Target, a NifU domain-containing protein from Porphyromonas: MTDLSSRVDEITTIISSYVRPQLQAHGGDIALLRVAGEQVFVKVSGSCQACPSLSSTIREVVQETLRGELGLPTLMVTVDDSVSDELIAEALRIIRK

Starting antibody Fv: VH: EVQLVESGGGLVQPGGSLRLSCAASGYINGYSMMHWVRQAPGKGLEWIGGIQPKFETTIFSPKFKGRFTISADTSKNTAYLQMNSLRAEDTAVYYCARDSFRRKSAYWGQGTLVTVSS VL: DIQMTQSPSSLSASVGDRVTITCRASSSESVFLLHWYQQKPGKAPKLLIYSNTSKTSGVPSRFSGSRSGTDFTLTISSLQPEDFATYYCQQITDLWTFGQGTKVEIK

Predicted starting complex, target first:
Amino acid sequence: MTDLSSRVDEITTIISSYVRPQLQAHGGDIALLRVAGEQVFVKVSGSCQACPSLSSTIREVVQETLRGELGLPTLMVTVDDSVSDELIAEALRIIRK
Amino acid sequence: EVQLVESGGGLVQPGGSLRLSCAASGYINGYSMMHWVRQAPGKGLEWIGGIQPKFETTIFSPKFKGRFTISADTSKNTAYLQMNSLRAEDTAVYYCARDSFRRKSAYWGQGTLVTVSS
Amino acid sequence: DIQMTQSPSSLSASVGDRVTITCRASSSESVFLLHWYQQKPGKAPKLLIYSNTSKTSGVPSRFSGSRSGTDFTLTISSLQPEDFATYYCQQITDLWTFGQGTKVEIK
């Protein structure tokens, strides 16, 4: 079992340089939350988390990009796509207008 | 061993278009990025953008978005840079490049010269 | 957009001198991984230092990289005649940005 804690800077870099720009082009964003063992946890925010063509493949894109760049075929990515309290509040404000 | 070879450079008039190719040989992870970098004569290195060939996802330096597009053909292990509305300021050697976190290495082609002149 | 300010733009030094080249990032929160390249005339850039400090295969021990805050440094501890080249830093943390380069001339 490979421990990824020493590679957090590389993982952050791959996400921010290889993945994040694509999400930002569609009104979304991605950030590293944490690393534990061979698992990488990311948060996807903005409109892209509800986009069917991106949401179904975001985990795969991030996971396969990291596996390839780090040479770790067993690396696993978990996407936390919980709606933030700020997004809920903004949506309610728009609806009530 | 990974090798990158650019082609398609040449002389073109202002306002013209040109497509550069970057052919790769050896093992290339399709999820890894392939980047375009240019260097005007006597000037520094300037990142243009890149593509992840598997999903054809592209990123650009803000300076180059609009006139240039990047694409790939995974069946040929080739990335492309389409340059439109060329100006004299686009005269440069164009490189394709990638780094590898896994191998702690970088791979650059030899470059291809684009000259924009009337 | 991240900016890398590289200094000096050029320098002249004698064989055996210690040479220091610095790249400063516009924000430390946005840049924490940086590469150093050597480029000789007519050639593509050659990677010297991967990820701030890691020398790539075949790079002489006289080359070293370090980081302090937003400042990234390439040091050549004892300059040799073959070190005549232009050196570039490249931040890779958020997209790619190159410093403007440092031309090293041997007296």

The site lies mainly on two helical stretches of the target, D9 to Q22 and E60 to L70, with loop residues R7, S53 to S56 and G71 alongside. It mixes acidic side chains such as E10 and E69 with hydrophobic ones such as I14 and Y18. Antibody residues carry H: for the heavy chain or L: for the light, and target residues have no prefix. Numbering runs sequentially along each chain.

All structures here are predicted, and every outcome is computed from their interfaces rather than measured. Each round makes one or more swaps in the parent, the best design so far, and is compared with it.

## Round 1: H:57, H:58 and L:50

What follows from T to Q at position H:57, T to D at H:58 and Y to F at L:50? H:T57 rests against Q22, H:T58 has no lasting target contact, and framework residue L:Y50 grazes E10.

The predicted effect is negative, so the parent stays. H:Q57 still meets Q22, while H:D58 and L:F50 make no lasting contact. These small differences do not reveal which swap is responsible.

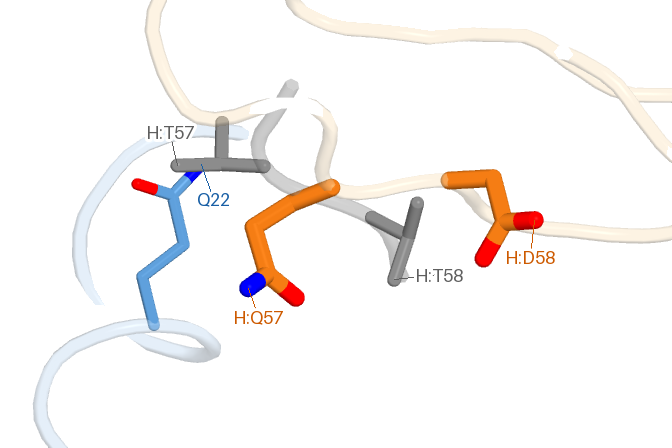
The swaps T to Q at H:57 and T to D at H:58 near Q22, with old side chains gray, new ones orange and target residues blue. The close-ups each come from a single predicted structure, whose polar contacts are dashed; only those that persist from model to model count as bonds in the text.

## Round 2: H:101

How does F to W at position H:101 fare? This CDR-H3 phenylalanine sits between the helices, against E10, T13, I14 and E69.

The swap is predicted to diminish binding. The variant cannot be placed reliably on the target, perhaps because the larger indole ring fits poorly in the space phenylalanine occupies.

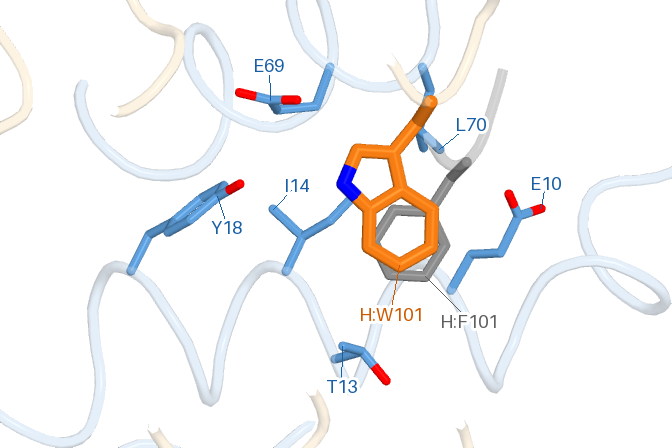
F to W at H:101, with E10, T13, I14, Y18, E69 and L70.

## Round 3: H:57, H:98 and H:101

What about T to P at position H:57, R to Y at H:98 and F to L at H:101? The threonine touches Q22, the arginine brushes E69, and the phenylalanine lies between the helices.

This set comes out behind in the prediction, and its placement is uncertain. Proline restricts the backbone, tyrosine removes a positive charge and leucine gives up an aromatic ring, so any of them could contribute.

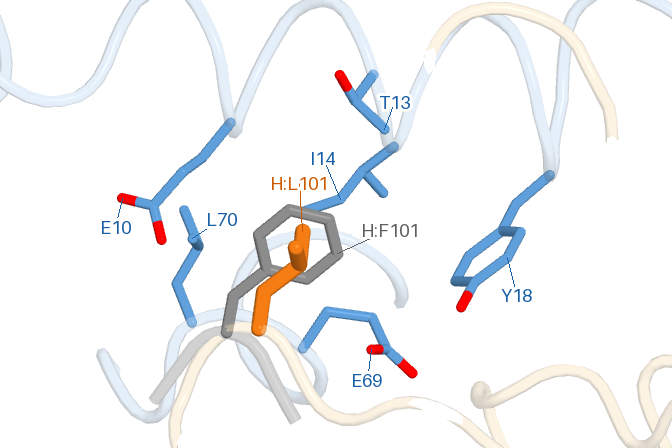
F to L at H:101, shown among E10, T13, I14, Y18, E69 and L70.

## Round 4: L:94

What does D to L at position L:94 do? This CDR-L3 aspartate lies in light contact with S16, S17 and R20.

It is predicted to be deleterious, and no dependable binding geometry emerges. A carboxylate probably suits these hydroxyls and the positive R20 better than a hydrocarbon side chain does.

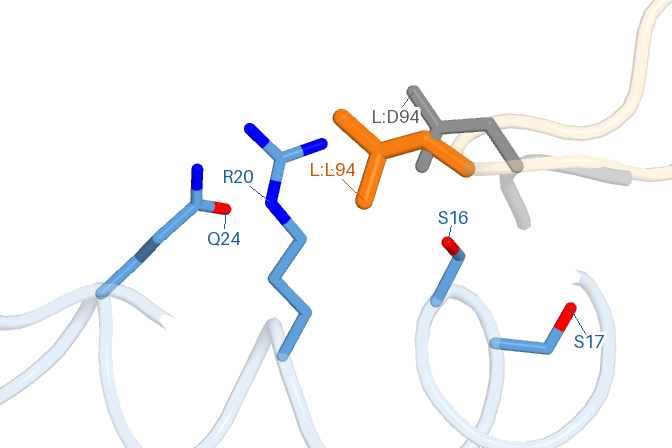
D to L at L:94, beside S16, S17, R20 and Q24.

## Round 5: H:57

How does T to H at position H:57, in CDR-H2, change things? The threonine leans on Q22.

The swap is predicted to be neutral, and the parent is kept. Histidine still leans on Q22. H:S32 gains contact with G68, H:M33 reaches E69, and the H:F101 backbone hydrogen-bonds to R7. Meanwhile H:I59 leaves P21 and L:T93 loses its backbone bond to S16, so the shifts may cancel.

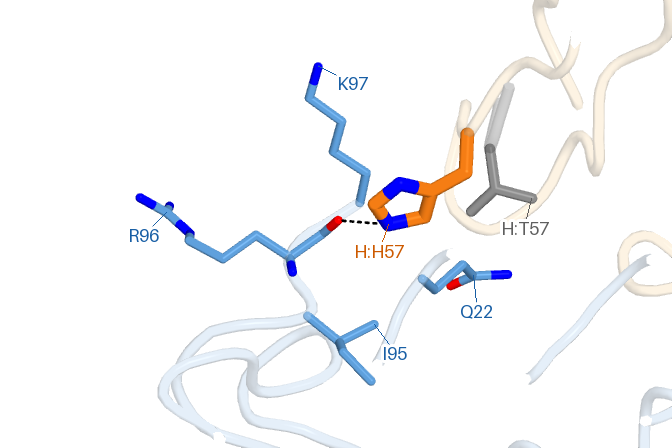
T to H at H:57, with target residues Q22, I95, R96 and K97.

## Round 6: H:35

What comes of H to T at position H:35? This CDR-H1 histidine only skims Y18.

The result is a predicted loss, with no trustworthy model of the complex. So faint a contact hardly explains it, though the histidine may support neighbouring loops.

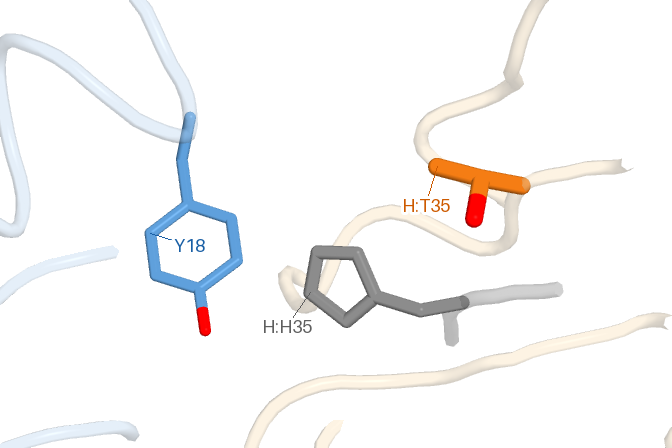
H to T at H:35, near Y18.

## Round 7: H:99, L:32 and L:33

What happens with D to E at position H:99, F to G at L:32 and L to Y at L:33? H:D99 hydrogen-bonds to Y18. In CDR-L1, L:F32 covers D9 and T12, and L:L33 covers D9, E10 and T13.

Together they are predicted to diminish binding, and the complex is poorly defined. Reshaping both light-chain residues may spoil their fit to the helix, but the longer acid at H:99 could also matter.

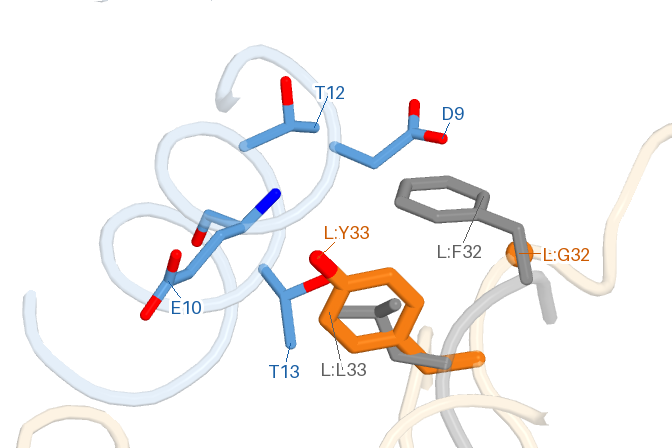
L to Y at L:33 and F to G at L:32, facing D9, E10, T12 and T13.

## Round 8: H:102

What is the effect of R to K at position H:102? The arginine forms a backbone-to-backbone hydrogen bond with E69 and lies against L70 and G71.

Lysine comes out ahead in the prediction, and this design becomes the parent. The charge and contacts are preserved, so they do not explain the gain. A slimmer side chain may sit more easily at the end of this helix.

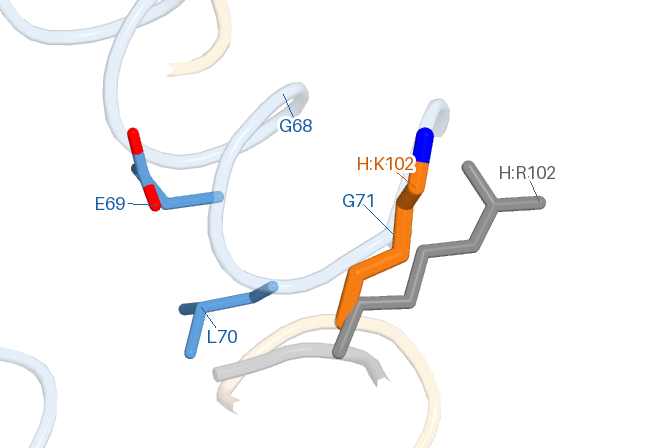
R to K at H:102, alongside G68, E69, L70 and G71.

## Round 9: H:58, H:102 and L:95

How do T to D at position H:58, K to Y at H:102 and L to F at L:95 fare? In this parent, their backbones hydrogen-bond to Q22, E69 and S17, respectively. H:K102 also touches L70 and G71, and L:L95 rests on S17.

The predicted loss is large, and the variant has no reliable placement. New rings or altered charge might disturb those backbone bonds, although the swaps cannot be judged separately.

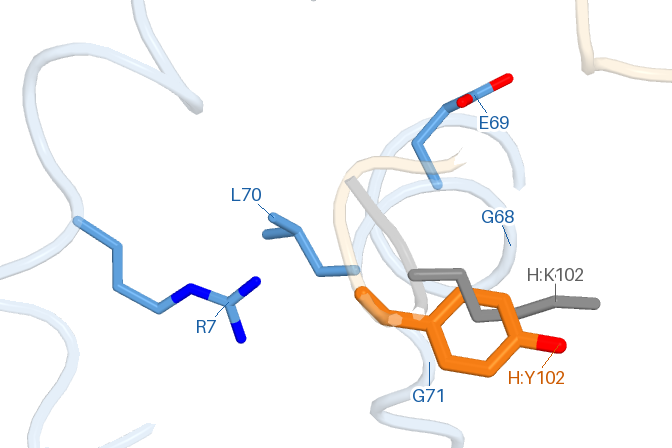
K to Y at H:102, with R7, G68, E69, L70 and G71.

## Round 10: H:101

What does F to L at position H:101 do alone? The phenylalanine contacts E10, T13, I14 and E69, and its backbone now bonds to R7.

The predicted effect is negative. Leucine keeps only the I14 contact. L:I92 gains contact with T13 and a backbone bond to S17, but H:Q52 loses its hydrogen bond to T65. With leucine seemingly too small and tryptophan too large, phenylalanine's particular shape appears to matter.

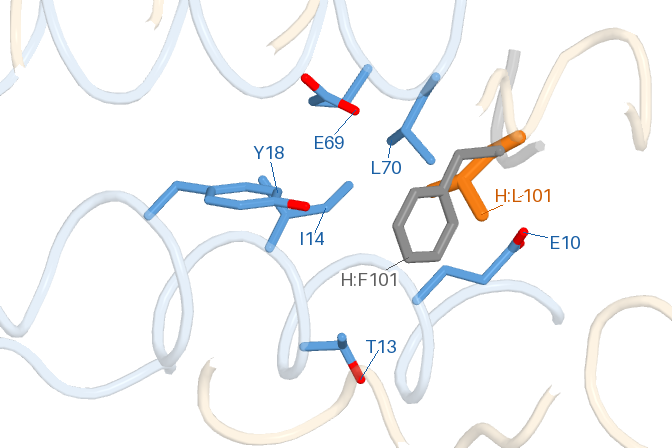
F to L at H:101, surrounded by E10, T13, I14, Y18, E69 and L70.

## Round 11: L:92

What about I to W at position L:92? In the parent, this CDR-L3 isoleucine just brushes T13.

The swap is predicted to be strongly deleterious, leaving the binding geometry unresolved. There may be little room for a bulky ring this near the helix.

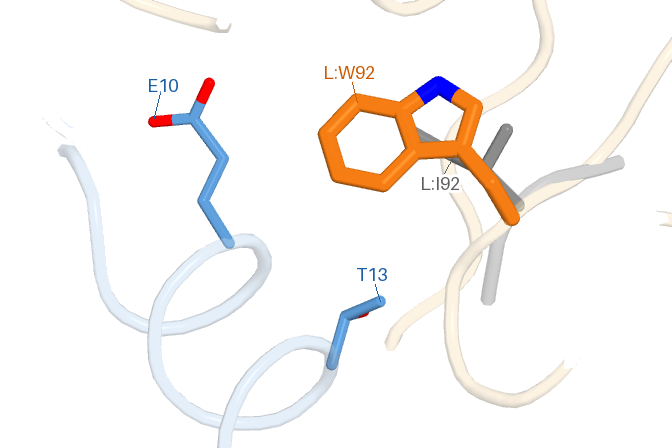
I to W at L:92 near E10 and T13, with the variant overlaid on the parent's pose.

## Round 12: H:101, L:92 and L:95

What results from F to S at position H:101, I to R at L:92 and L to V at L:95? H:F101 spans the helices, L:I92 grazes T13, and L:L95 touches S17 and bonds to it through the backbone.

The trio falls far behind in the prediction, with no convincing placement. Earlier rounds make H:101 and L:92 plausible causes, but neither is isolated here.

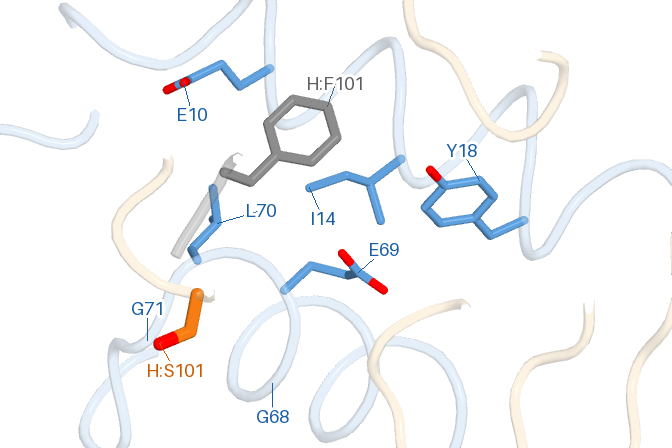
F to S at H:101, overlaid on the parent's pose, with E10, I14, Y18 and G68 to G71.

## Round 13: H:99

How does D to Y at position H:99 play out? The aspartate bonded to Y18 at the start, but in this parent it merely skims E69.

The swap is predicted to boost binding and is carried forward with H:K102. Tyrosine makes no lasting target contact. H:Q52 settles against Y18, while L:L95 loses its hold on S17. The benefit may be indirect, through loop shape or the removal of a negative charge near E69.

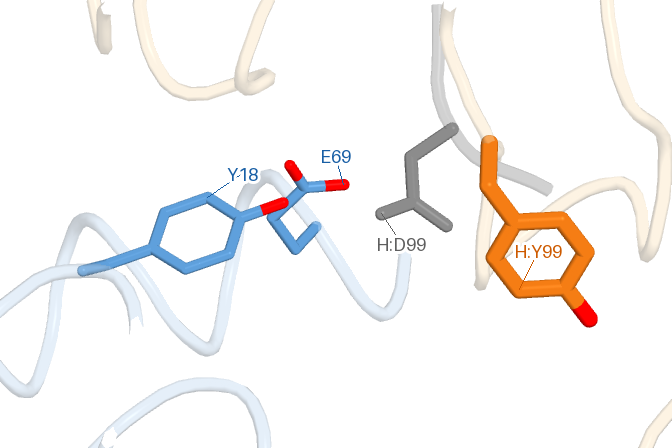
D to Y at H:99, with Y18 and E69.

## Round 14: L:92

What does I to R at position L:92 do by itself? The isoleucine lightly touches T13 and S17.

Here the prediction shows a large loss. The arginine's backbone bonds to S17, the H:S32 backbone bonds to E69, and H:F101 reaches Y18, but L:F32 comes away from D9 and T12. Since tryptophan also fares badly, this position probably needs a compact side chain.

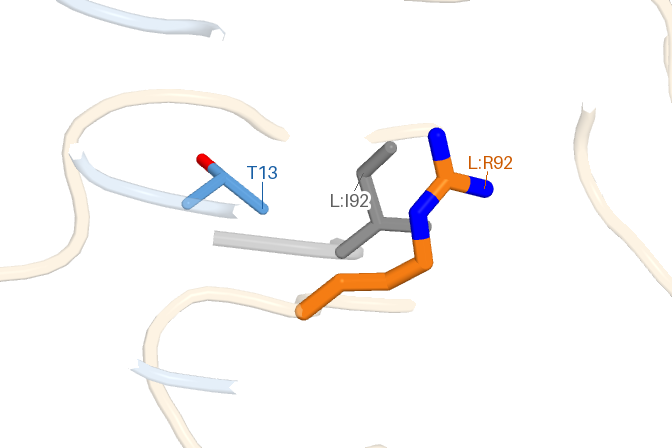
I to R at L:92, next to T13.

## Round 15: H:31, H:57 and L:32

What follows from Y to R at position H:31, T to D at H:57 and F to L at L:32? H:Y31 lies on E64 and T65, H:T57 on Q22, and L:F32 on D9 and T12.

The predicted effect is about nil, so the parent stands. H:R31 forms a salt bridge with E64 and touches G68, but H:D57 only grazes Q22, S55 and V61, and L:L32 loses steady contact. Among other shifts, H:I59 replaces H:Q52 against Y18. The salt bridge may be offset by the looser packing.

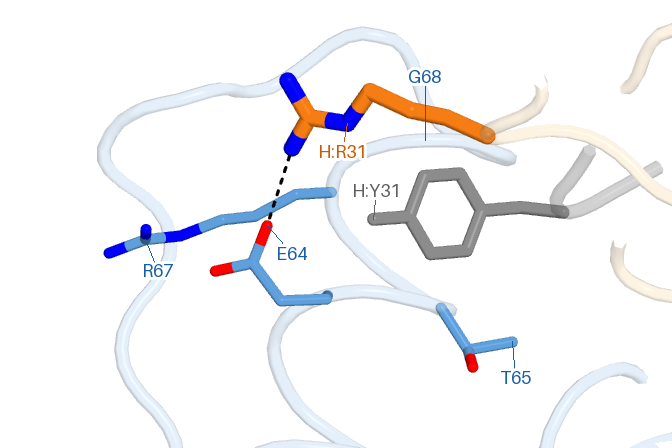
Y to R at H:31, with E64, T65, R67 and G68.

## Round 16: H:57, L:32 and L:93

And T to K at position H:57, F to W at L:32 and T to S at L:93? H:T57 meets Q22, L:F32 meets D9 and T12, and the L:T93 backbone bonds to T13 and S16.

The combination is predicted to be neutral and is not adopted. Those contacts all survive. L:W32 adds hydrogen bonds to T13 and the D9 backbone, and L:L95 returns to S17. The extra bonds bring no net benefit, possibly because they replace bonds to water.

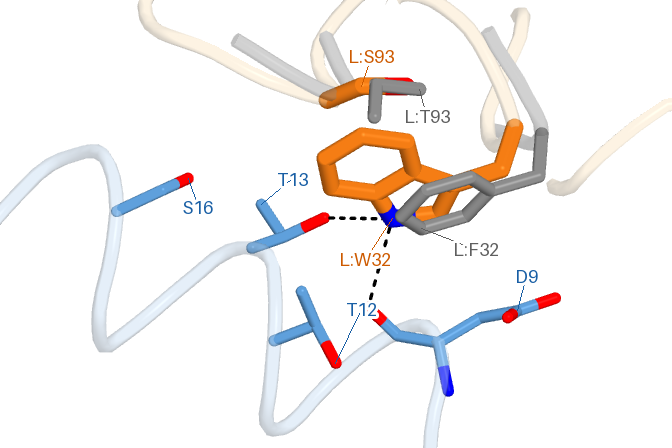
F to W at L:32 and T to S at L:93, along D9, T12, T13 and S16.

## Round 17: H:57, L:93 and L:96

What comes of T to N at position H:57, T to Y at L:93 and W to F at L:96? H:T57 touches Q22, the L:T93 backbone bonds to T13 and S16, and L:W96 has no lasting target contact.

The set is predicted to be beneficial, and all three swaps enter the parent. H:N57 hydrogen-bonds to Q22 and the Y18 backbone, and rests against Q22 and L54. L:Y93 lies on S16 and keeps its backbone bond there, though not to T13. L:F96 meets S17 and Y18.

Elsewhere, H:F101 reaches Y18 and L:I92 engages T13 and S17, while L:F32 leaves D9. A short amide and a smaller ring may allow a closer fit around Y18, but no single swap can take the credit.

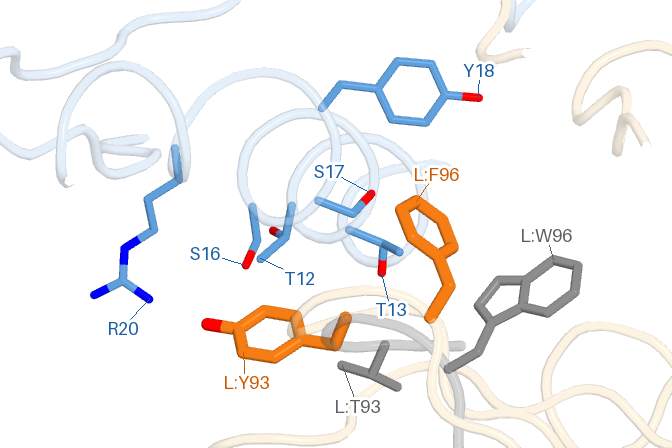
T to Y at L:93 and W to F at L:96, with T12, T13, S16, S17, Y18 and R20.

## Round 18: H:99

What does Y to M at position H:99 bring? The tyrosine now brushes Y18 and E69.

Methionine comes out behind in the prediction. It brushes the same residues, and L:L95 gains contact with P21. However, H:N29 loses its bond to the G68 backbone, and H:K104 loses its salt bridge with E10 while moving away from the like-charged R7. Both residues are uncharged, so tyrosine's ring may help position the surrounding loops.

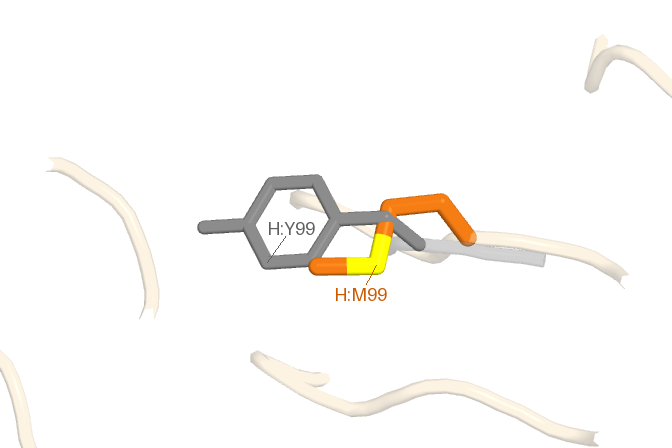
Y to M at H:99, with no target residue near enough to be drawn.

## What this target wants

The best design is the one from round 17, carrying H:N57, H:Y99, H:K102, L:Y93 and L:F96. Its predicted gain over the start is large, and its interface is modelled with confidence.

Final sequence: VH: EVQLVESGGGLVQPGGSLRLSCAASGYINGYSMMHWVRQAPGKGLEWIGGIQPKFENTIFSPKFKGRFTISADTSKNTAYLQMNSLRAEDTAVYYCARYSFKRKSAYWGQGTLVTVSS VL: DIQMTQSPSSLSASVGDRVTITCRASSSESVFLLHWYQQKPGKAPKLLIYSNTSKTSGVPSRFSGSRSGTDFTLTISSLQPEDFATYYCQQIYDLFTFGQGTKVEIK

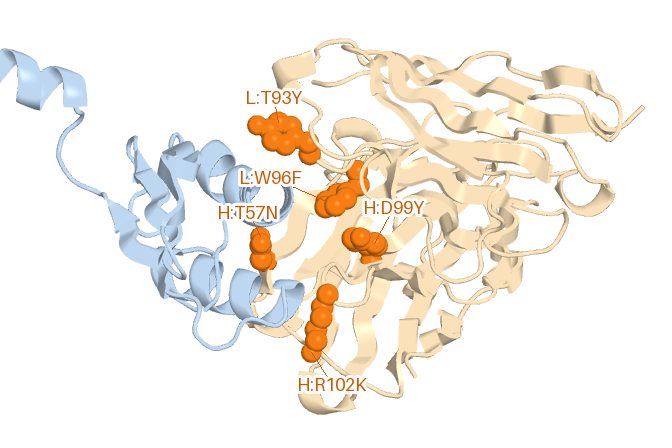
The whole final complex, with the target pale blue, the binder pale orange and side chains that differ from the start as orange spheres.

The predictions favor phenylalanine at H:101, set between the helices against E10, I14, Y18 and E69. They prefer lysine to arginine at H:102, whose backbone bonds to E69, and tyrosine to aspartate or methionine at H:99. Along the first helix, they favor compact isoleucine at L:92 by T13 and S17, and aspartate over leucine at L:94 near R20. Histidine is preferred to threonine at H:35.

An amide at H:57 that bonds to Q22 and the Y18 backbone, with aromatic rings at L:93 and L:96 over S16 to Y18, is favored as a set. The final model also has H:M33 and H:Q52 against Y18, L:L33 on D9, E10 and T13, and H:K104 paired with E10, although none is tested alone.

The predictions argue against resizing H:101, putting a long or bulky side chain at L:92, or assuming that a lightly touching residue is free to change. An added salt bridge or hydrogen bond does not ensure a predicted gain on this surface.